# Shaping a minibinder for a phage Orf172 domain protein

The target is a bacteriophage T5 Orf172 DNA-binding domain-containing protein from Stephanstirmvirinae, possibly just one domain of it.

Target sequence: MWELSVYRRQITYRVKKEVEGKGYVWVDWITKPSSIGKFKYLCLVHGEQIGSARHLLSLGQGCPQCAGHNQQQLYINIVKDNDIIVALKFGISKDSDRRLNGQNSRNLFFMERICLYDFSTVKQCKAAERAIKKKLKTGILTERELKDGYTETVSVSDLENLQKIITQYGGKLVYSKEM

Starting minibinder, 74 residues: MDDREDEAVERLFRLMARQARGTGLSFDEVADKFDQLVERVLAGDYSEAEKRRLVREAIREGEAERRARRRRRR

Computed backbone of the complex, before any changes:
Amino acid sequence: MWELSVYRRQITYRVKKEVEGKGYVWVDWITKPSSIGKFKYLCLVHGEQIGSARHLLSLGQGCPQCAGHNQQQLYINIVKDNDIIVALKFGISKDSDRRLNGQNSRNLFFMERICLYDFSTVKQCKAAERAIKKKLKTGILTERELKDGYTETVSVSDLENLQKIITQYGGKLVYSKEM
Amino acid sequence: MDDREDEAVERLFRLMARQARGTGLSFDEVADKFDQLVERVLAGDYSEAEKRRLVREAIREGEAERRARRRRRR
């Protein structure tokens, strides 16, 4: 007949097979084995991860960083006074398109997205932003000129320097357009 | 991790095994029904009588599904 120990071996086999089939390294259960259990595995790119048997078996979910979950984006917008580009605006956001629309509704100058970068972790994205503020002259607009975000502005001539810092910190370009 | 949660999983499994006796369901068929039921039971506030009813229904469903598979293979 069926026994709890047989069930736990069977569910472990199923979960381990799916984990390894995705290219991860199985480590061990965190909870006791079950379809609602949690387990630890190694993503060869992103390190140790905690998974849910339910989400893995039902939805095929793997490493959230491979799937882009919990990412933050770093954007670069041009800032325009009419048709004249007066600065670049950088920043981070979980939803950079929604952020852009909100900023344009509050500011006198108009912004257009020119670059968007994804990061594997929020920590890397925030580190890139800090490095930009440390290495480049920021805040080149006044609050009167750009009410929201004036401190995260750099000269148009810094575009290449800005992009180099972002990619040095692991930013992956996912959108660009020419000025 | 949560000892109460694991005890609840074990208790539900034993109810399933008891109900599955004599049904002829395979281990995989019973395991599938257990896996479908366990989250619902743990998330809900069911009495022991309600849990037993849910277990009986799950097993009857498994039997019906096995019958349907056998008819399709004819």
């Amino acid at each position: 007949m069926w026994e709890l120990s047989v069930y736990r071996r069977q569910i472990t086999y199923r979960v381990k097979k799916e984990v390894e089939g995705k290219g991860y390294v199985w480590v061990d259960w965190i909870t006791k084995p079950s379809s609602i259990g949690k387990f630890k595995y190694l993503c060869l790119v992103h390190g140790e991860q905690i998974g849910s048997a339910r989400h893995l078996l039902s939805l095929g979910q793997g490493c959230p960083q491979c799937a882009g979950h919990n990412q933050q984006q770093l954007y670069i917008n041009i800032v325009k006074d009419n048709d004249i580009i007066v600065a670049l605006k950088f920043g981070i956001s979980k939803d950079s398109d929604r952020r852009l629309n909100g900023q344009n509704s509050r500011n006198l100058f108009f912004m257009e997205r020119i670059c968007l970068y994804d990061f594997s972790t929020v920590k890397q994205c925030k580190a890139a932003e800090r490095a930009i503020k440390k290495k480049l002259k920021t805040g080149i607009l006044t609050e009167r000129e750009l009410k929201d975000g004036y401190t995260e502005t750099v000269s148009v001539s810094d575009l290449e320097n800005l992009q180099k810092i972002i990619t040095q910190y692991g930013g992956k370009l996912v959108y660009s357009k020419e000025m | 991790m949560d000892d109460r949660e694991d005890e609840a999983v074990e208790r539900l499994f034993r109810l399933m095994a008891r109900q599955a006796r004599g049904t002829g369901l395979s281990f995989d068929e019973v395991a599938d029904k257990f896996d479908q039921l366990v989250e619902r039971v743990l998330a809900g506030d069911y009495s022991e009588a309600e849990k037993r009813r849910l277990v009986r229904e799950a097993i009857r469903e498994g039997e019906a599904e096995r019958r349907a598979r056998r008819r399709r293979r004819r």

The target's site combines aromatic and aliphatic side chains (W2, L4, Y7, I36) with positive charges (R8, R14, K32, R54). All structures and binding effects here are computed predictions, not laboratory measurements. Each variant mutates the current lead, the best binder so far, beginning with the starting design.

## The faces of helices 1 and 2

Binder M16 has no steady target contact, while F34 rests against target Y7. How does M16->Q + F34->W fare against the current lead?

Prediction: About equally, so the lead stays. Q16 reaches target W2, and W34 hydrogen-bonds to target Y7. Binder D35 loses its own hydrogen bond to that tyrosine, so gains and losses may cancel.

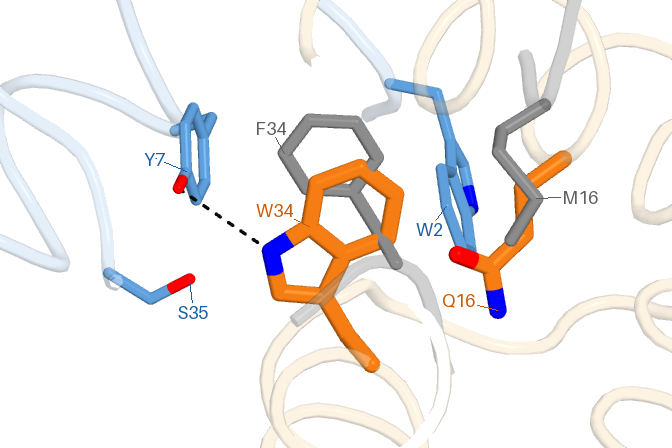
F34->W and M16->Q near target W2, Y7 and S35, with old side chains gray, new ones orange and target residues blue. In every panel, a dashed line is a polar contact in that particular model; some don't hold up in repeat predictions, and the text doesn't count them.

Binder M1 touches target I30, A17 touches target W2, and E39 forms a salt bridge with target R54. Is M1->K + A17->V + E39->R worse at binding?

Prediction: No, it is equivalent, and is not kept. K1 makes no steady contact, V17 still meets W2, and R39 lies against target I36 and R54. Tolerance of this charge reversal suggests that the bridge is dispensable.

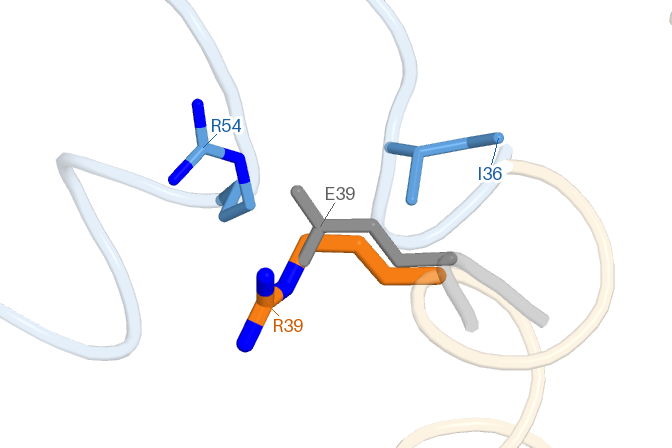
E39->R beside target I36 and R54.

Binder D6 touches target K32. Binder E10 touches target L4 and pairs with R8 and K32, while E39 pairs with target R54. Would you expect D6->E + E10->L + E39->K to help?

Prediction: No, it should hinder engagement. No reliable bound arrangement emerges. Since a positive residue was tolerated at position 39, losing E10's negative charge is a plausible cause.

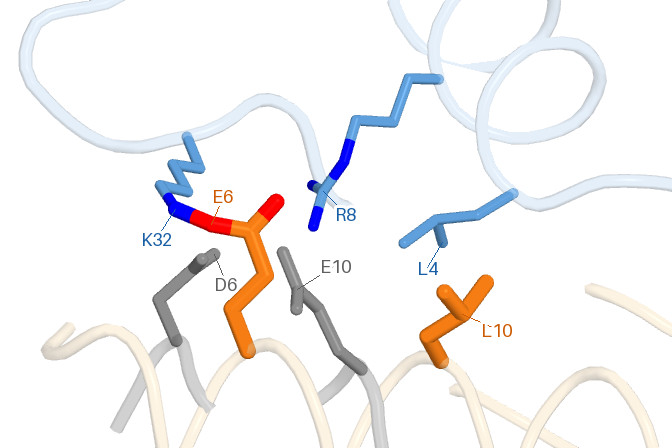
E10->L and D6->E with target L4, R8 and K32.

Binder F27 lies against target W2, V6, Y7 and Q10, and D6 against target K32. How does D6->S + F27->L compare with the current lead?

Prediction: It fares worse, and its placement is uncertain. Losing either the acid or the broad aromatic ring could be responsible.

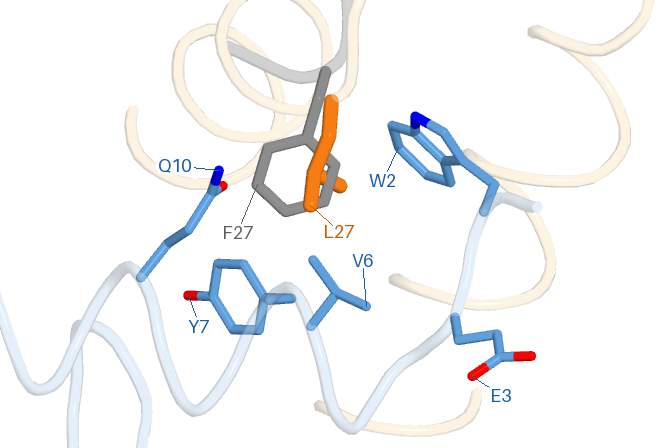
F27->L with target W2, E3, V6, Y7 and Q10.

Binder V30 touches target W2, while D32 has no steady partner. Is V30->F + D32->L worse at binding?

Prediction: No, it is better, and becomes the current lead. F30 still meets W2, and L32 has no steady contact in this model. A phenyl ring may cover tryptophan better than valine does, though the contacts alone do not explain the gain.

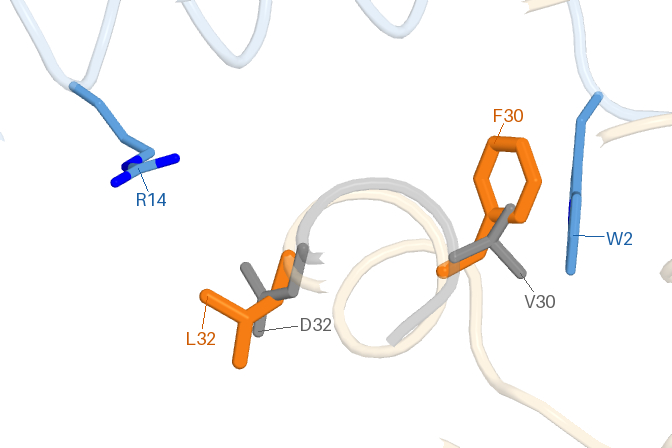
V30->F and D32->L with target W2 and R14.

## The binder's acidic side chains

Binder E10 meets target L4, R8 and K32, while D28 only grazes target Q10. Would you expect E10->D + D28->Q to help?

Prediction: No, it should hinder engagement. Both positions keep their partners, and binder D6 adds a hydrogen bond to the backbone of target K32. The contacts leave this unexplained, though the shorter aspartate may reach its partners with poorer geometry.

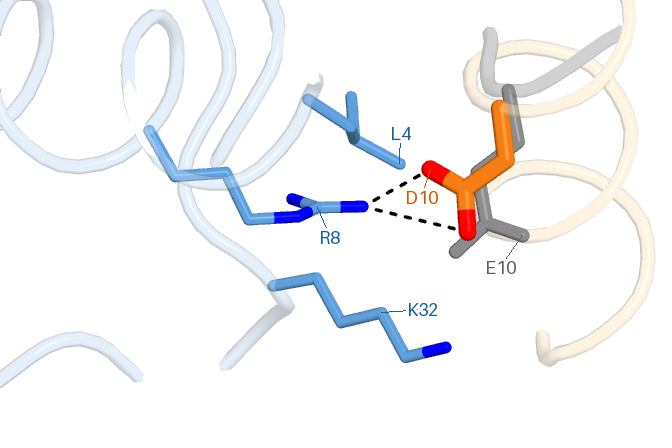
E10->D beside target L4, R8 and K32.

Binder F30 touches target W2. Binder D35 hydrogen-bonds to target Y7, touches S35 and forms a salt bridge with R14. How does F30->Y + D35->N fare?

Prediction: Worse than the current lead, with no dependable binding position. Asparagine cannot supply the charge for that bridge, and tyrosine's hydroxyl may also be awkward to accommodate.

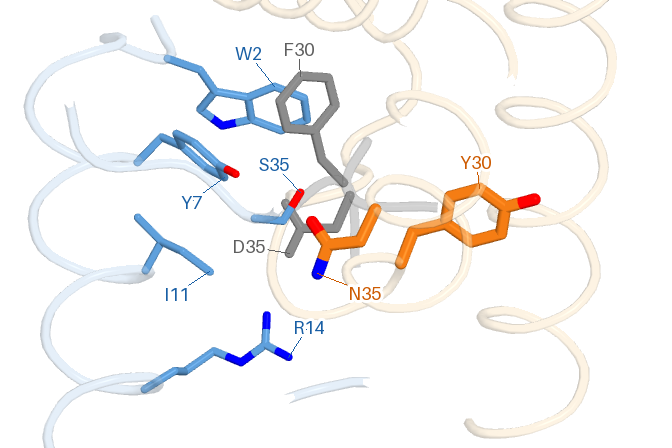
D35->N and F30->Y laid onto the earlier design's pose, with target W2, Y7, R14 and S35.

Binder E7 has no steady contact, D28 grazes target Q10, and E39 now touches target R54 without a salt bridge. Is E7->R + D28->E + E39->M worse at binding?

Prediction: No, it is better, and all three mutations carry forward. M39 lies against target S35, R54 and L57, while R7 and E28 gain no contacts. Elsewhere, binder D35 gains a backbone hydrogen bond with target S35, and E10 loses its bridge to target K32. Methionine's flexible, nonpolar chain may suit the leucine and the arginine's hydrocarbon stem, but its contribution is not isolated.

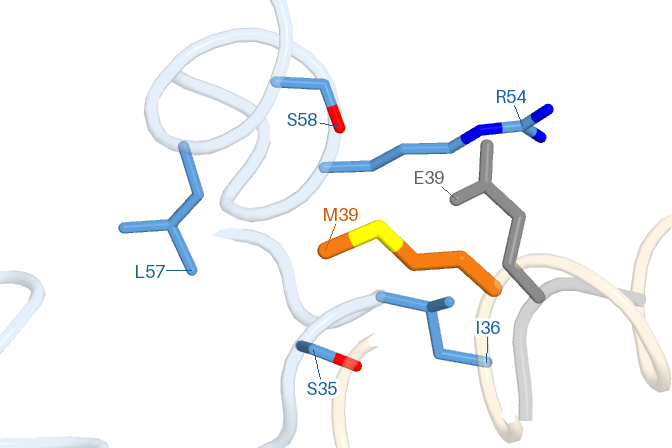
E39->M among target S35, I36, R54 and L57.

## Around target I36, K32 and Y7

Binder A31 brushes target Y7 and Q10, and V38 touches target I36. Would you expect A31->G + V38->L to help?

Prediction: Yes, it should help, and this becomes the current lead. Both positions keep their partners. Binder L25 and S26 gain backbone hydrogen bonds with target W2, while F27 trades packing against target Y7 and Q10 for target M1. Trimming one side chain and lengthening another may let the helix settle differently.

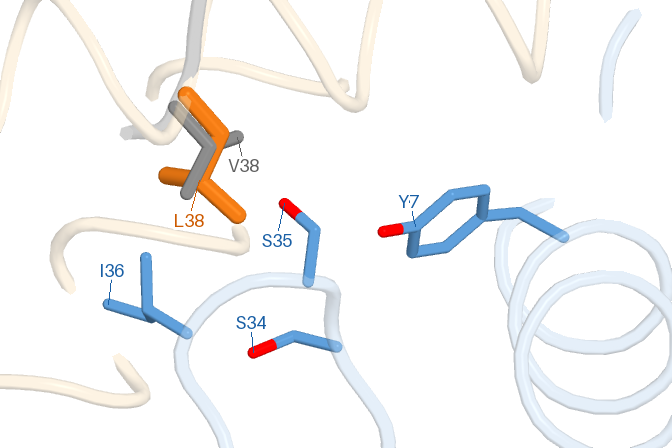
V38->L near target Y7, S34, S35 and I36.

Binder D6 now forms salt bridges with target R8 and K32, while E10 pairs with target R8 and touches L4. How does D6->W + E10->V fare?

Prediction: Far worse than the current lead. W6 still touches R8 and K32, and V10 touches L4, but their salt bridges are gone. Nonpolar contact apparently cannot replace negative charge at this basic patch.

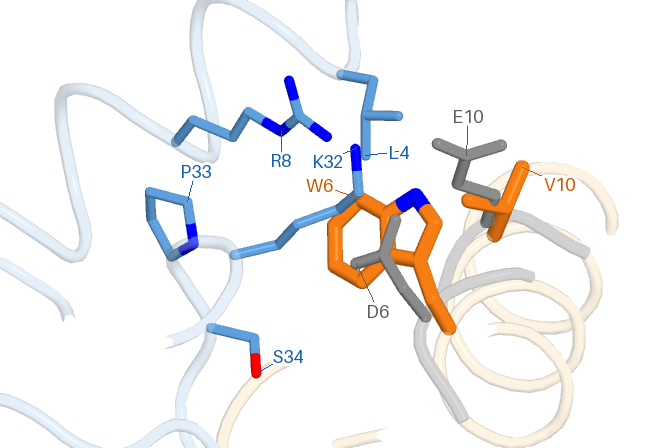
D6->W and E10->V with target L4, R8 and K32.

Binder F27 touches target M1, W2 and V6 and has a backbone hydrogen bond with Q10. Binder L42 touches target I36. Is F27->P + L42->V worse at binding?

Prediction: No, it is better, and both mutations are kept. P27 retains the hydrogen bond but gives up the ring's contacts, and V42 still meets I36. No new contact explains the gain. Proline often suits a helix's first turn, so it may steady helix 2.

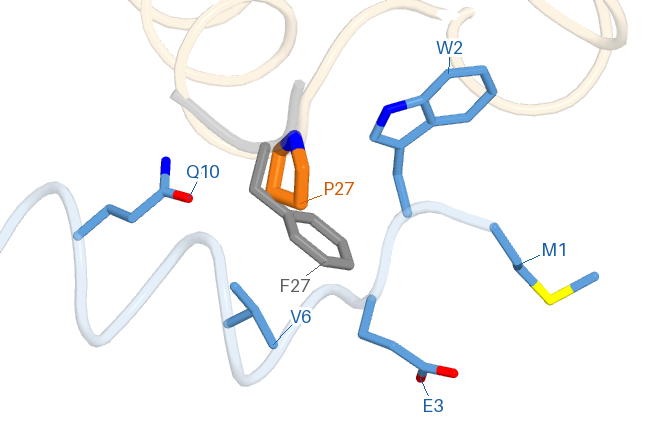
F27->P with target M1, W2, V6 and Q10.

Binder V9 touches target I36, and F13 nestles among target W2, E3, L4 and Y7. Would you expect V9->F + F13->W to help?

Prediction: No, it should hinder engagement severely. W13 keeps the same partners, but F9 switches to target L4, Y7 and S34. Binder E5, P27 and L32 lose contacts with target I36, Q10 and R14, respectively, suggesting that the larger rings displace the binder.

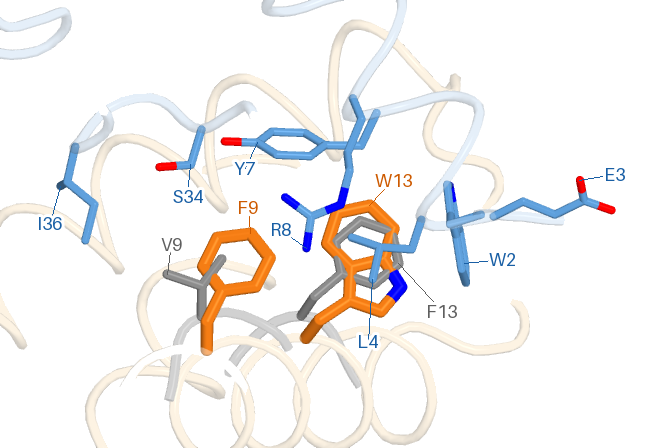
F13->W and V9->F among target W2, L4, Y7, S34 and I36.

Binder D6 bridges to target R8 and K32, and V9 touches target I36. Is D6->E + V9->F worse at binding?

Prediction: Yes, far worse. E6 keeps only the R8 bridge, and F9 again leaves I36 for target L4, Y7 and S34. Two large setbacks sharing F9 point toward excess bulk there, although the lost bridge may contribute.

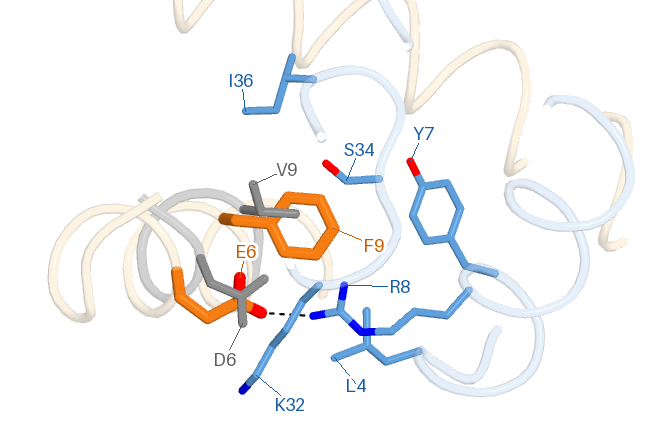
V9->F and D6->E with target L4, Y7, R8, K32 and I36.

## The rim around target W2

Binder S26 grazes target W2, while E48, in helix 3, has no steady contact. How does S26->T + E48->D fare against the current lead?

Prediction: About equally, and neither mutation is kept. Their contacts are unchanged, as seems reasonable for conservative swaps outside the core of the interface.

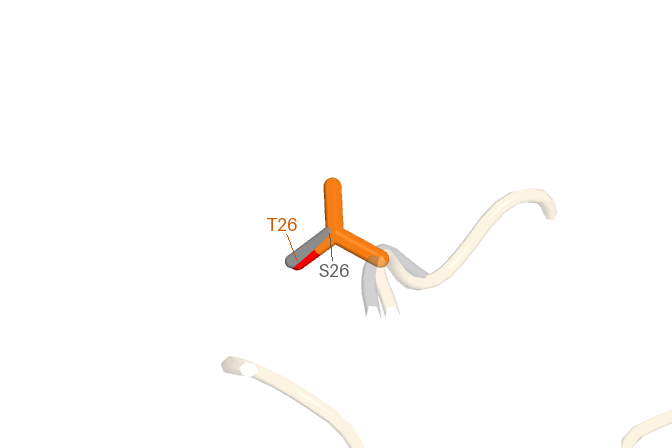
S26->T, with no target residue close enough to draw.

Binder A17 and S26 both just brush target W2. Is A17->S + S26->T worse at binding?

Prediction: No, it is equivalent, so the lead stays. Both replacements still only skim the tryptophan, probably too lightly to matter.

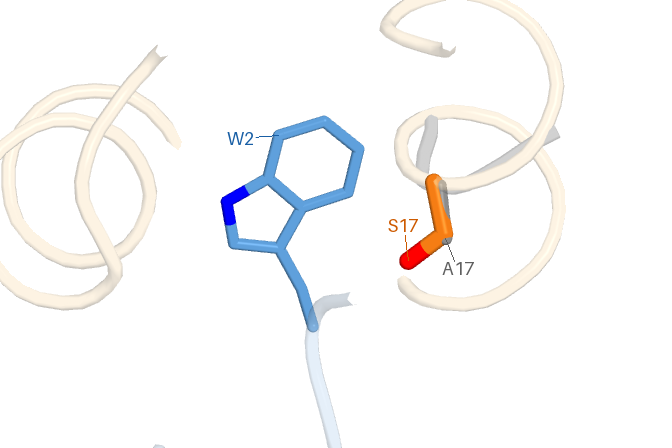
A17->S near target W2.

Binder F13 touches target W2, E3, L4 and Y7, and P27 has its backbone hydrogen bond with target Q10. Would you expect F13->W + P27->I to help?

Prediction: No, it should hinder engagement. W13 keeps its partners, and I27 touches target W2, V6 and Q10 but lacks the hydrogen bond. Binder L25 and L32 lose their packing against target W2 and R14, respectively. Crowding by tryptophan or loss of proline's rigidity could be the cause.

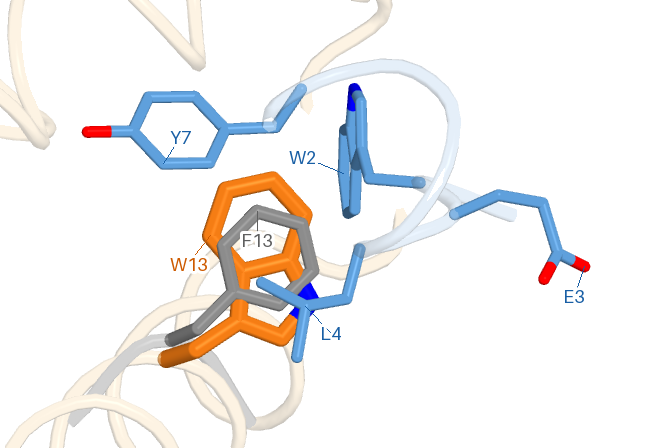
F13->W among target W2, E3, L4 and Y7.

## The whole interface

The best design carries E7->R + F27->P + D28->E + V30->F + A31->G + D32->L + V38->L + E39->M + L42->V. It is predicted to bind far better than the start, with a confidently modelled interface.

Final sequence: MDDREDRAVERLFRLMARQARGTGLSPEEFGLKFDQLLMRVVAGDYSEAEKRRLVREAIREGEAERRARRRRRR

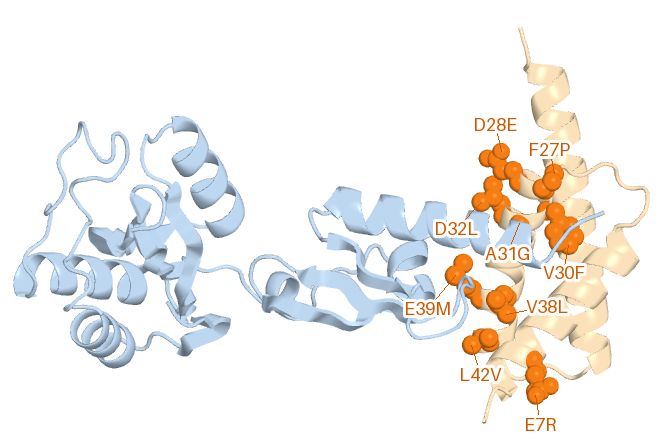
The final complex, with the target pale blue, the binder pale orange and side chains that differ from the start as orange spheres.

What does this target want? Because mutations come in groups, each preference is an inference. The predictions favor acids at binder D6 and E10, facing the target's R8 and K32 patch, and at binder D35, facing target R14 and Y7. They favor phenylalanine at binder positions 13 and 30 around target W2, and an aromatic ring at 34 against target Y7.

They also favor aliphatic side chains at binder V9, L38 and V42 around target I36, with nonpolar L32 and M39 along target R14 and R54. Binder P27 and G31 accompany improvements, and the L25 backbone holds on to target W2.

The predictions argue against removing or resizing the acids at 6 and 10, neutralizing D35 while adding a hydroxyl at 30, and enlarging positions 9 or 13, even when the bigger side chain touches more of the target.